# Fitting a nanobody to a helix and its neighbouring strand

Small aliphatic side chains and threonines pose a chemical problem: they offer few charges to pair with, so a binder must rely on close fit and well-placed hydrogen bonds. Such a surface, spanning a helix, a strand and nearby loops, is the site considered here. The target is a DUF2922 domain-containing protein from Lachnospiraceae, and the binder is a 120-residue nanobody.

Target sequence: MEITKRSLVLVFGTPAGKEETITISNPGESLEGTQIKAVMDTVLATGAVGEKSAVDSIVGAKYVIQQVDEVNLEQA

Starting nanobody: QVKLQQSGGGLVQPGGSLRLSCAASESISDVIAIGWYRQAPGNQRELVATILNLVGIIYADSVKGRFTISRDNAKNTVYLQMNNLEPGDTAVYYCNLNRYNPYGKRESYWGQGTQVTVSS

Predicted starting complex, target first:
Amino acid sequence: MEITKRSLVLVFGTPAGKEETITISNPGESLEGTQIKAVMDTVLATGAVGEKSAVDSIVGAKYVIQQVDEVNLEQA
Amino acid sequence: QVKLQQSGGGLVQPGGSLRLSCAASESISDVIAIGWYRQAPGNQRELVATILNLVGIIYADSVKGRFTISRDNAKNTVYLQMNNLEPGDTAVYYCNLNRYNPYGKRESYWGQGTQVTVSS
Repeated sequence: MEITKRSLVLVFGTPAGKEETITISNPGESLEGTQIKAVMDTVLATGAVGEKSAVDSIVGAKYVIQQVDEVNLEQA
Repeated sequence: QVKLQQSGGGLVQPGGSLRLSCAASESISDVIAIGWYRQAPGNQRELVATILNLVGIIYADSVKGRFTISRDNAKNTVYLQMNNLEPGDTAVYYCNLNRYNPYGKRESYWGQGTQVTVSS
């Protein structure tokens, strides 16, 4: 069993009530929630992020993990 | 006070490349974020690319694969390498730095702006 990809997904809200996400493909290791919150606060404060409109709130943050389990083809 | 001195930019043909630089008057190794925004006439300012210290890097969808942000902490400088430029990249580019001051309050600093013009 091997973790092949670990992404940090930042989830923001828009004035229209929709969500916009920003995915960080190679996030730092051992991040604290306060570090992630600080960068999300900065993203909100400094300007327009999102495809259609500026985001205006924080919804949350999550890790998305891809894992590969190789099958032993010689085992019946 | 942190001063941000920008350099680079100019006029380039479509498909060309430019490299923007932004030198800070203080260390950038412990900032919250340092990166690039742009504003074209008649448009709102938009994020281009930013380094979120210890967390990762954000790129706008419109520049992914063409632009690369990097930094040299020894020189207190952040760079934006812009490849395969398009007329839609024409804008004034601003560097931005965010940090906590010694009292724990977030401070935001902006460079003076650098014009990039992509014209055939």

All structures and outcomes here come from computation, and no affinity is measured. Numbering runs sequentially along each chain, without an antibody scheme.

At the start, the binder's I32 (CDR1), L52 and V55 (CDR2) gather around target V39 on the helix, and its N98 (CDR3) meets target T42. Binder framework residues Y37 and R45 hydrogen-bond to target T46. Each round mutates the current lead, initially this design, and is judged against it.

## Round 1

Binder A33 and R106 graze target T42, while V55 rests on target L31 and V39 and forms a backbone hydrogen bond with G28. True or false: A33H, V55F and R106L would cost the binder some predicted binding?

True, predicted binding is lost. The variant has no reliable placement on the target. Histidine and phenylalanine may crowd spaces suited to smaller residues, but no mutation can be singled out.

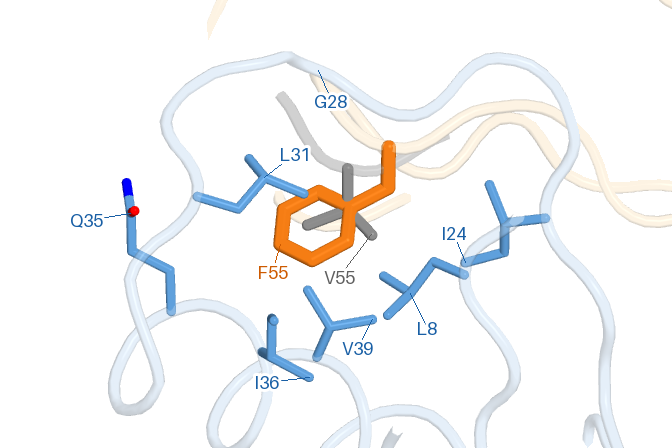
V55F near target G28, L31 and V39, with the old side chain gray, the new one orange and target residues blue. Only one of the repeated predictions is pictured each time, with dashes for its possible hydrogen bonds; the text follows the consensus of the predictions, so the two can differ.

## Round 2

Binder I58 in CDR2 lies against target I22 on the strand, and Y100 in CDR3 brushes target A38. Can you tell how predicted binding shifts, if at all, with I58Q and Y100T?

It shifts sharply downward, and the docking becomes uncertain. A polar amide is plausibly a poor partner for isoleucine, though losing the tyrosine ring may also matter.

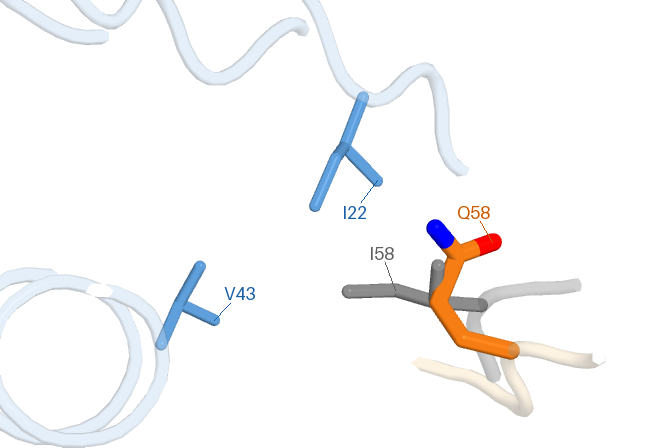
I58Q beside target I22 and V43.

## Round 3

Binder I58 contacts target I22, and N96 in CDR3 just reaches target T46. Is it true that I58W and N96P would leave predicted binding unaffected?

No, it would drop. No trustworthy complex emerges. Tryptophan may be too large beside the strand, or proline, which lacks a backbone NH, may disturb the base of CDR3.

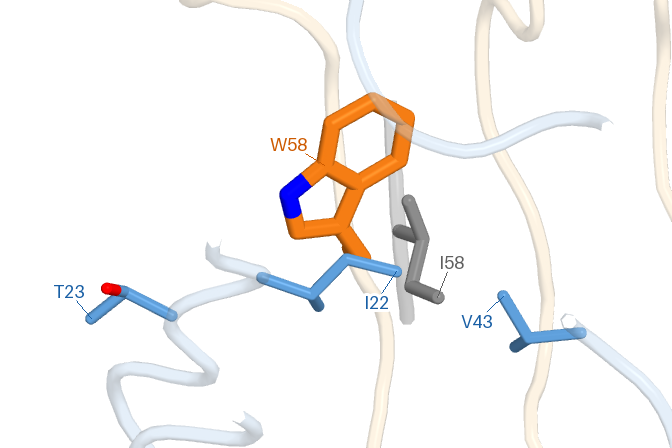
I58W with target I22, T23 and V43.

## Round 4

Binder L52 leans on target V39, while K105 in CDR3 makes no lasting contact. True or false: L52F and K105R would weaken predicted binding?

False; the binder gains predicted binding, and this variant becomes the current lead. F52 covers target T42 as well as V39, although binder I32 lets go of V39. R105 stays off the target, so the ring's wider reach over the helix is the likelier, though unisolated, cause.

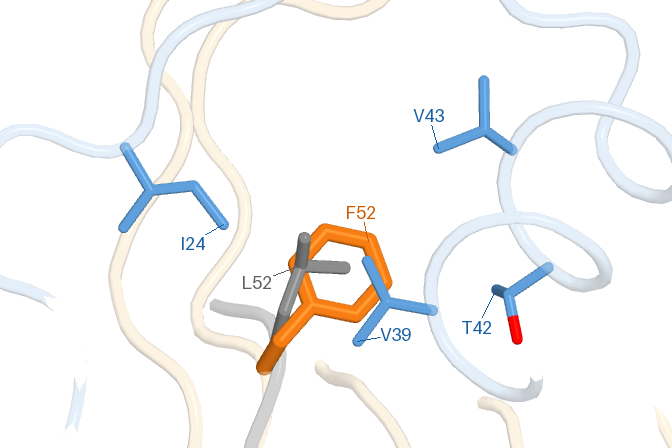
L52F among target I24, V39, T42 and V43.

## Round 5

Binder F52 now covers target V39 and T42, and Y100 skims target A38. Which way, if any, does predicted binding move with F52Y and Y100L?

It moves far downward. The binder shifts position: Y52 meets target V39 and V43, L100 meets A38, and binder I32 and R106 settle against the helix. These contacts do not explain the loss, though burying a hydroxyl among nonpolar groups could be costly.

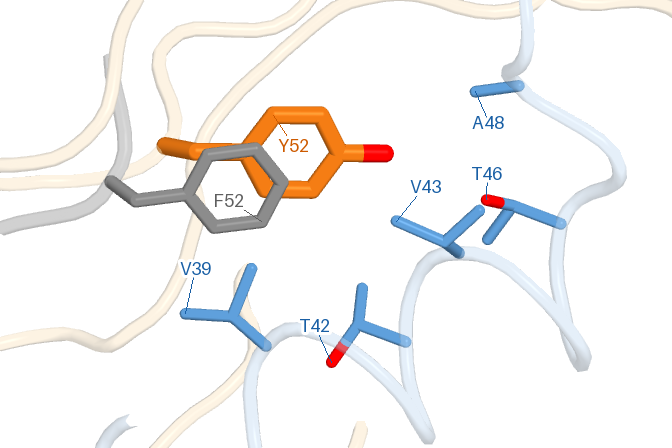
F52Y near target V39, T42 and V43.

## Round 6

Binder A33 and N96 lightly touch target T42 and T46 respectively, and V55 sits against target G28, L31 and V39. Would A33T, V55I and N96Y leave predicted binding unaffected?

No, it would drop steeply, with no dependable binding mode. Every mutation adds bulk, so crowding is a reasonable guess, but its location is unresolved.

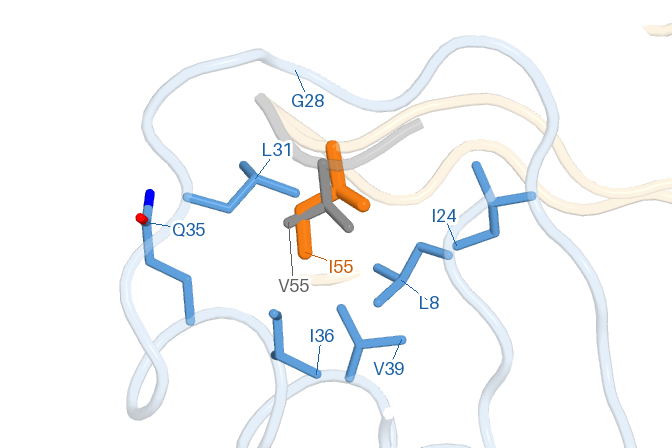
V55I amid target G28, L31, Q35 and V39.

## Round 7

Binder A33 grazes target T42, F52 covers V39 and T42, and I58 contacts I22 and I24. True or false: A33Q, F52L and I58A would cost predicted binding?

True, a great deal is lost. The model cannot seat the variant with confidence. Shrinking both CDR2 residues probably removes hydrophobic contact with helix and strand, and glutamine may add crowding.

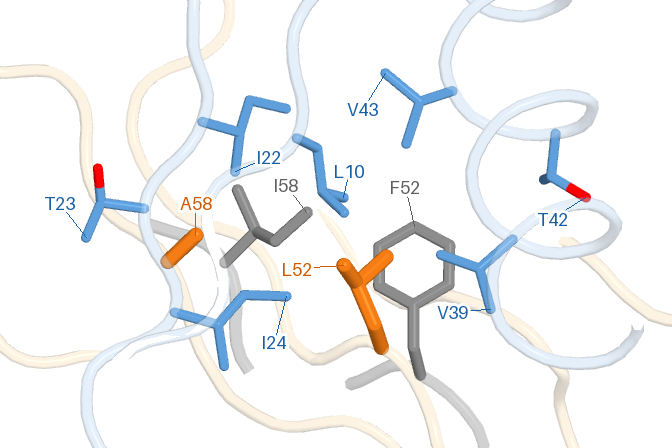
F52L and I58A facing target I22, I24, V39 and T42.

## Round 8

In CDR3, binder R106 brushes target D41, T42 and A45, and S108 brushes T46. How does predicted binding shift, if at all, with R106D and S108Y?

It shifts strongly downward. Y108 lies against target A45 and T46 and binder N98 gains a hydrogen bond to T42, but D106 loses touch with the target. Swapping a positive charge for a negative one near target D41 may outweigh the new contacts.

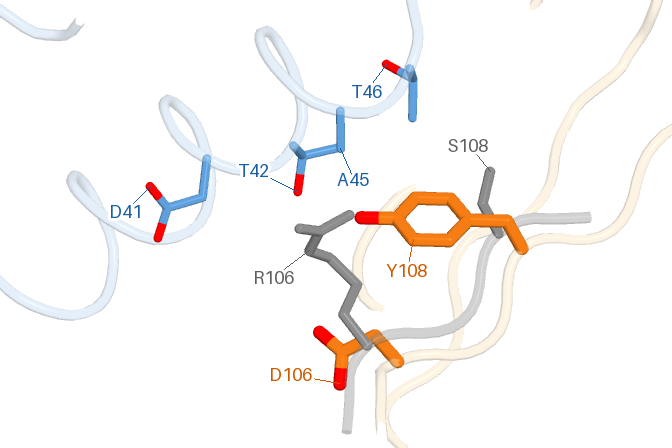
S108Y and R106D along target D41, T42, A45 and T46.

## Round 9

Binder A33 and Y100 make glancing contact with target T42 and A38 respectively. Is it true that A33K and Y100F would leave predicted binding unaffected?

No, it would fall a long way, and the complex is poorly defined. Y100F removes only a hydroxyl, so a long, charged lysine in alanine's space is the stronger suspect, without being proven responsible.

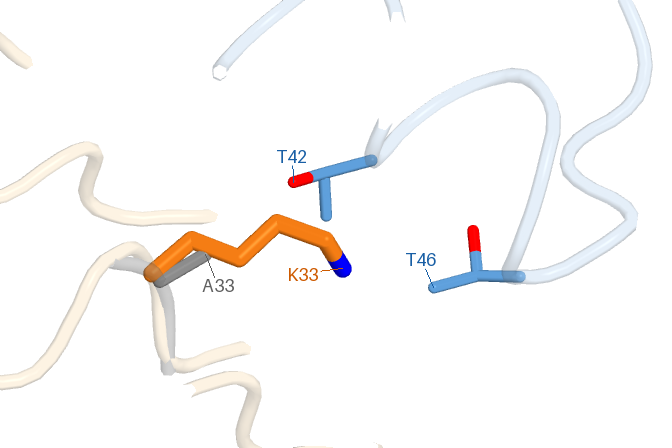
A33K near target T42 and T46, with the variant laid onto the earlier design's pose.

## Round 10

Binder F52 rests on target V39 and T42, while I57 skims I24 and Y100 skims A38. True or false: F52Y, I57V and Y100N would reduce predicted binding?

True, it declines. Y52 keeps only target V39, V57 still skims I24, and N100 leaves the target, though binder R106 closes on T42. Both Y52 variants also replace Y100, so the added hydroxyl and the missing ring remain competing explanations.

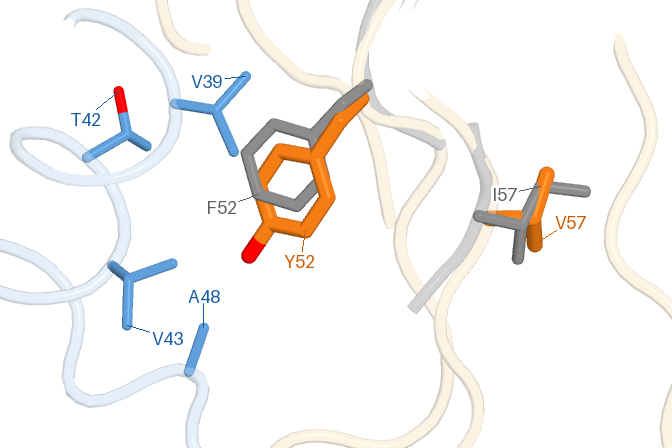
F52Y and I57V, with target V39, T42, V43 and A48.

## Round 11

Binder F52 and N98 both press on target T42, and F52 also on V39. What happens to predicted binding with F52L and N98H?

It shifts far downward, and no placement is convincing. Leucine does dock in the starting design, which suggests that the larger histidine adds to any cost of losing the ring.

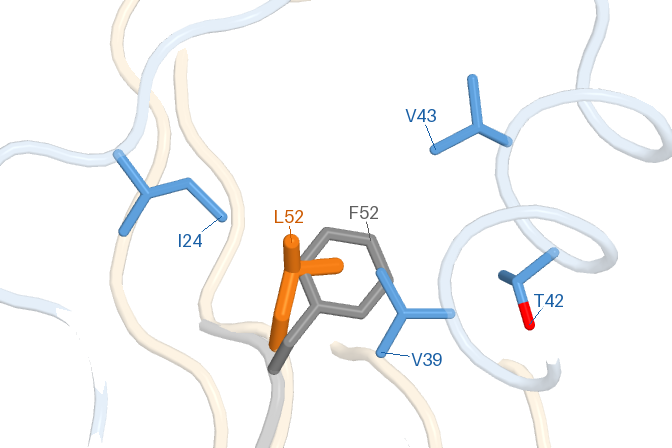
F52L beside target V39, T42 and V43.

## Round 12

In CDR2, binder N53 has no lasting contact, L54 grazes target G28, L31 and Q35, and I58 meets I22 and I24. Would N53G, L54E and I58L leave predicted binding unaffected?

No, it would rise, making this the current lead. G53 stays off the target, E54 grazes the same residues, and L58 keeps I22. Binder F52 trades target T42 for V43, while I32 gains V39 and Y100 settles on A38. Glycine's flexibility or leucine's different branching may let CDR2 reseat, but the credit belongs to the set.

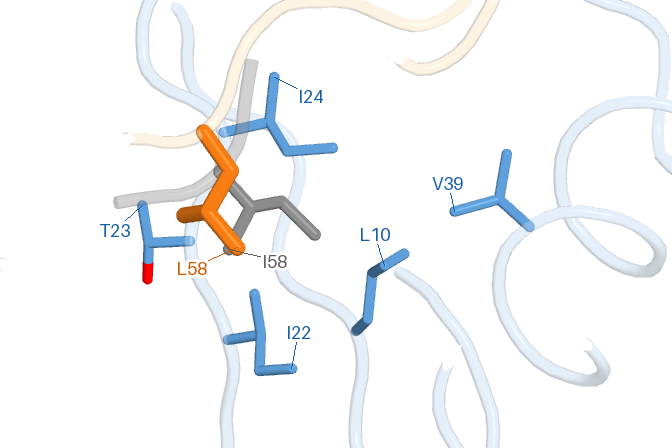
I58L near target I22, T23 and I24.

## Round 13

Binder D30 and V31 in CDR1, and S108 in CDR3, have no stable target contact in this lead. True or false: D30S, V31A and S108E would cost predicted binding?

False; it is retained at about the same level, and the lead stands. S30 and A31 remain clear of the target, while the longer E108 hydrogen-bonds to target T46. That bond does not guarantee a net gain.

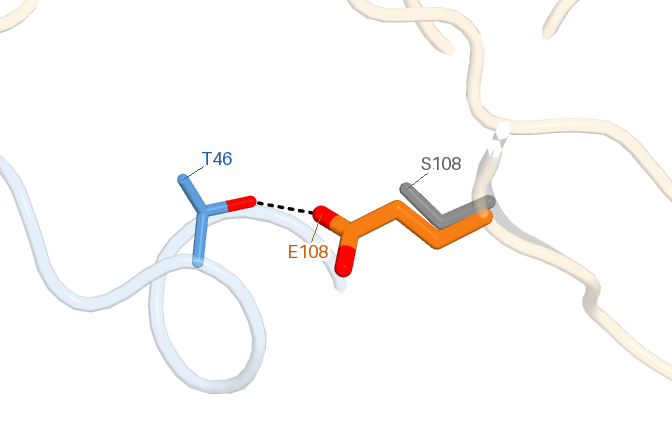
S108E and target T46.

## Round 14

Binder S29 and D30 in CDR1 and P102 in CDR3 all lack steady partners on the target. Can you say how predicted binding shifts, if at all, with S29A, D30S and P102E?

It essentially doesn't shift, so the lead is unchanged. The new residues also stay off the target, which probably explains the tolerance.

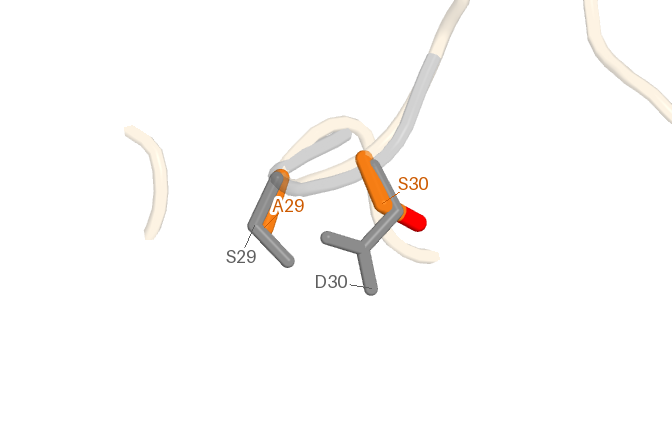
S29A and D30S, with no target residue close enough to be drawn.

## Round 15

Binder S29, D30 and S108 make no persistent target contact. Is it true that S29A, D30S and S108E would leave predicted binding unaffected?

No, it would rise, and this becomes the current lead. A29 and S30 remain off the target, and E108 hydrogen-bonds to T46. In the framework, binder L47 gains target V49 and W110 gains T46. The glutamate may anchor the helix end, but round 13 has that bond without a gain, so S29A or keeping V31 may also matter.

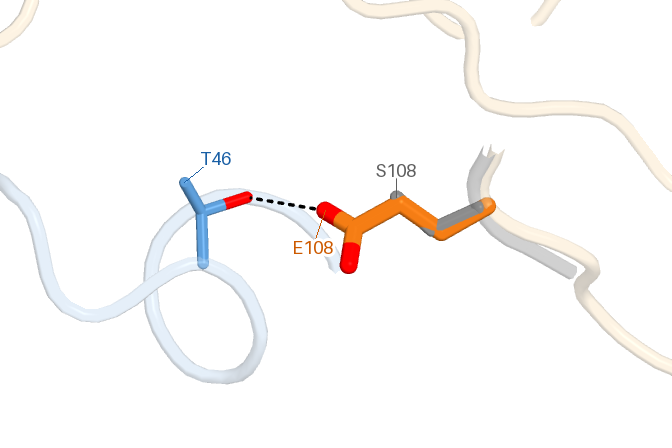
S108E next to target T46.

## Round 16

In this lead, binder E54 hydrogen-bonds to target Q35, and R106 lies against T42. True or false: E54V and R106Y would cost predicted binding?

True, much is lost. V54 only grazes target G28, L31 and Q35, and its side chain cannot hydrogen-bond. Y106 covers T42 and A45, but binder L47 and E108 lose their hydrogen bonds to target A48 and T46, and Y100 loosens from A38. The extra aromatic contact apparently cannot repay these losses.

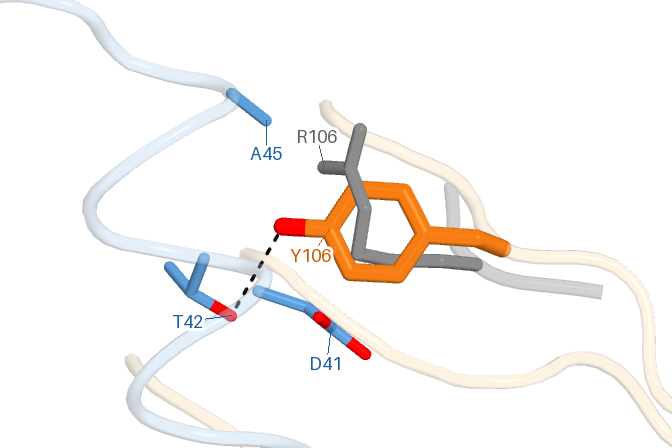
R106Y by target D41, T42 and A45.

## Round 17

Binder F52 covers target V39 and V43, L58 meets I22, and E108 hydrogen-bonds to T46. How does predicted binding respond to F52L, L58I and E108D?

It shifts steeply downward. L52 keeps only V39, I58 merely brushes I22 and I24, and D108, a carbon shorter, seems unable to reach T46. Binder I32, N98 and R106 gain contacts around target D41 and T42, but Y37 and L47 lose their hold around T46 and A48. Several weakened anchors probably add up.

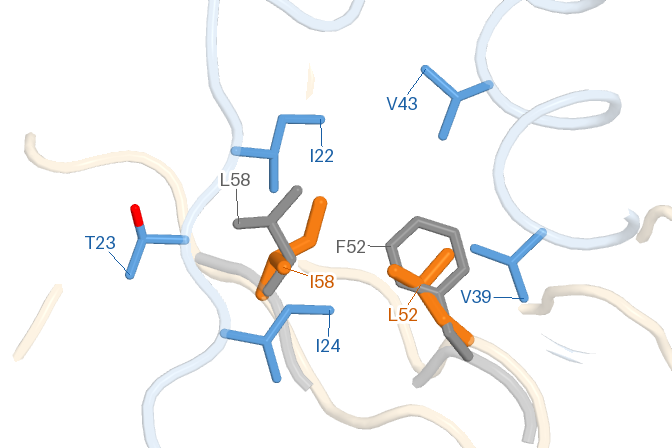
F52L and L58I opposite target I22, I24, V39 and V43.

## Round 18

Binder S30 is off the target, F52 rests on V39 and V43, and E108 bonds to T46. Would the reversions S30D, F52L and E108S leave predicted binding unaffected?

No, it would drop. D30 and S108 make no lasting contact, and L52 gives up V43. Binder Y37 regains its hydrogen bond to T46, but L47, V55 and W110 lose contact with target V49, Q35 and T46 respectively. This suggests that F52 and E108, singly or together, help seat their neighbours.

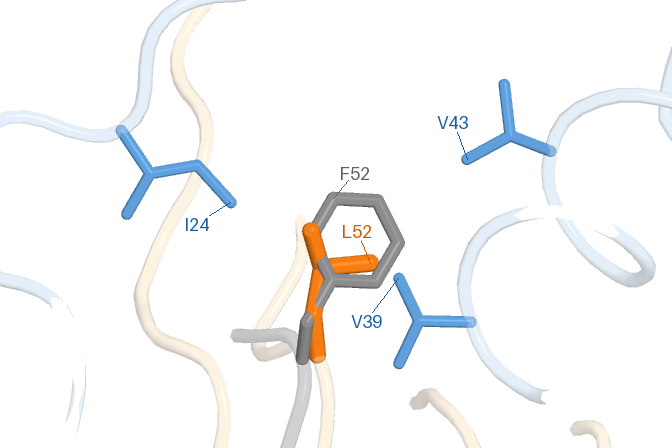
F52L near target I24, V39 and V43.

## What this target wants from a binder

The overall best design comes from round 15 and carries S29A, D30S, L52F, N53G, L54E, I58L, K105R and S108E. It is predicted to bind far better than the start, with moderate confidence in the modelled interface.

Final nanobody: QVKLQQSGGGLVQPGGSLRLSCAASESIASVIAIGWYRQAPGNQRELVATIFGEVGILYADSVKGRFTISRDNAKNTVYLQMNNLEPGDTAVYYCNLNRYNPYGRREEYWGQGTQVTVSS

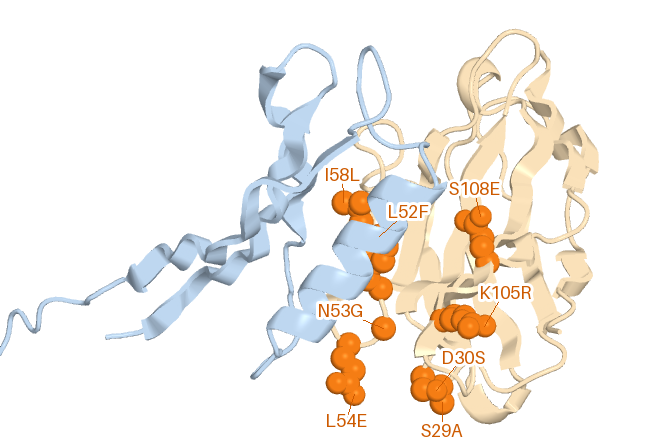
The whole final complex, with the target pale blue, the binder pale orange and side chains that differ from the start as orange spheres.

The predictions favor a hydrophobic centre around target V39: phenylalanine at binder position 52, reaching V43 as well, flanked by I32 and V55, with a medium aliphatic residue such as L58 against target I22. Binder Y100 covers target A38, and N98 and R106 meet T42.

Toward the edges, they favor hydrogen bonds. Binder glutamates at 54 and 108 reach target Q35 and T46, and the backbones of V55 and L47 pair with target G28 and A48. Framework Y37 and W110 add aromatic contact at T46. Binder positions 29, 30 and 102 appear tolerant.

The predictions disfavor variants that enlarge binder A33, V55, N96 or N98, replace Y100 or R106, put leucine or tyrosine in place of F52, shorten E108, or make position 58 polar, tiny or bulky. Because these mutations always come in combination, each is a caution rather than an isolated effect.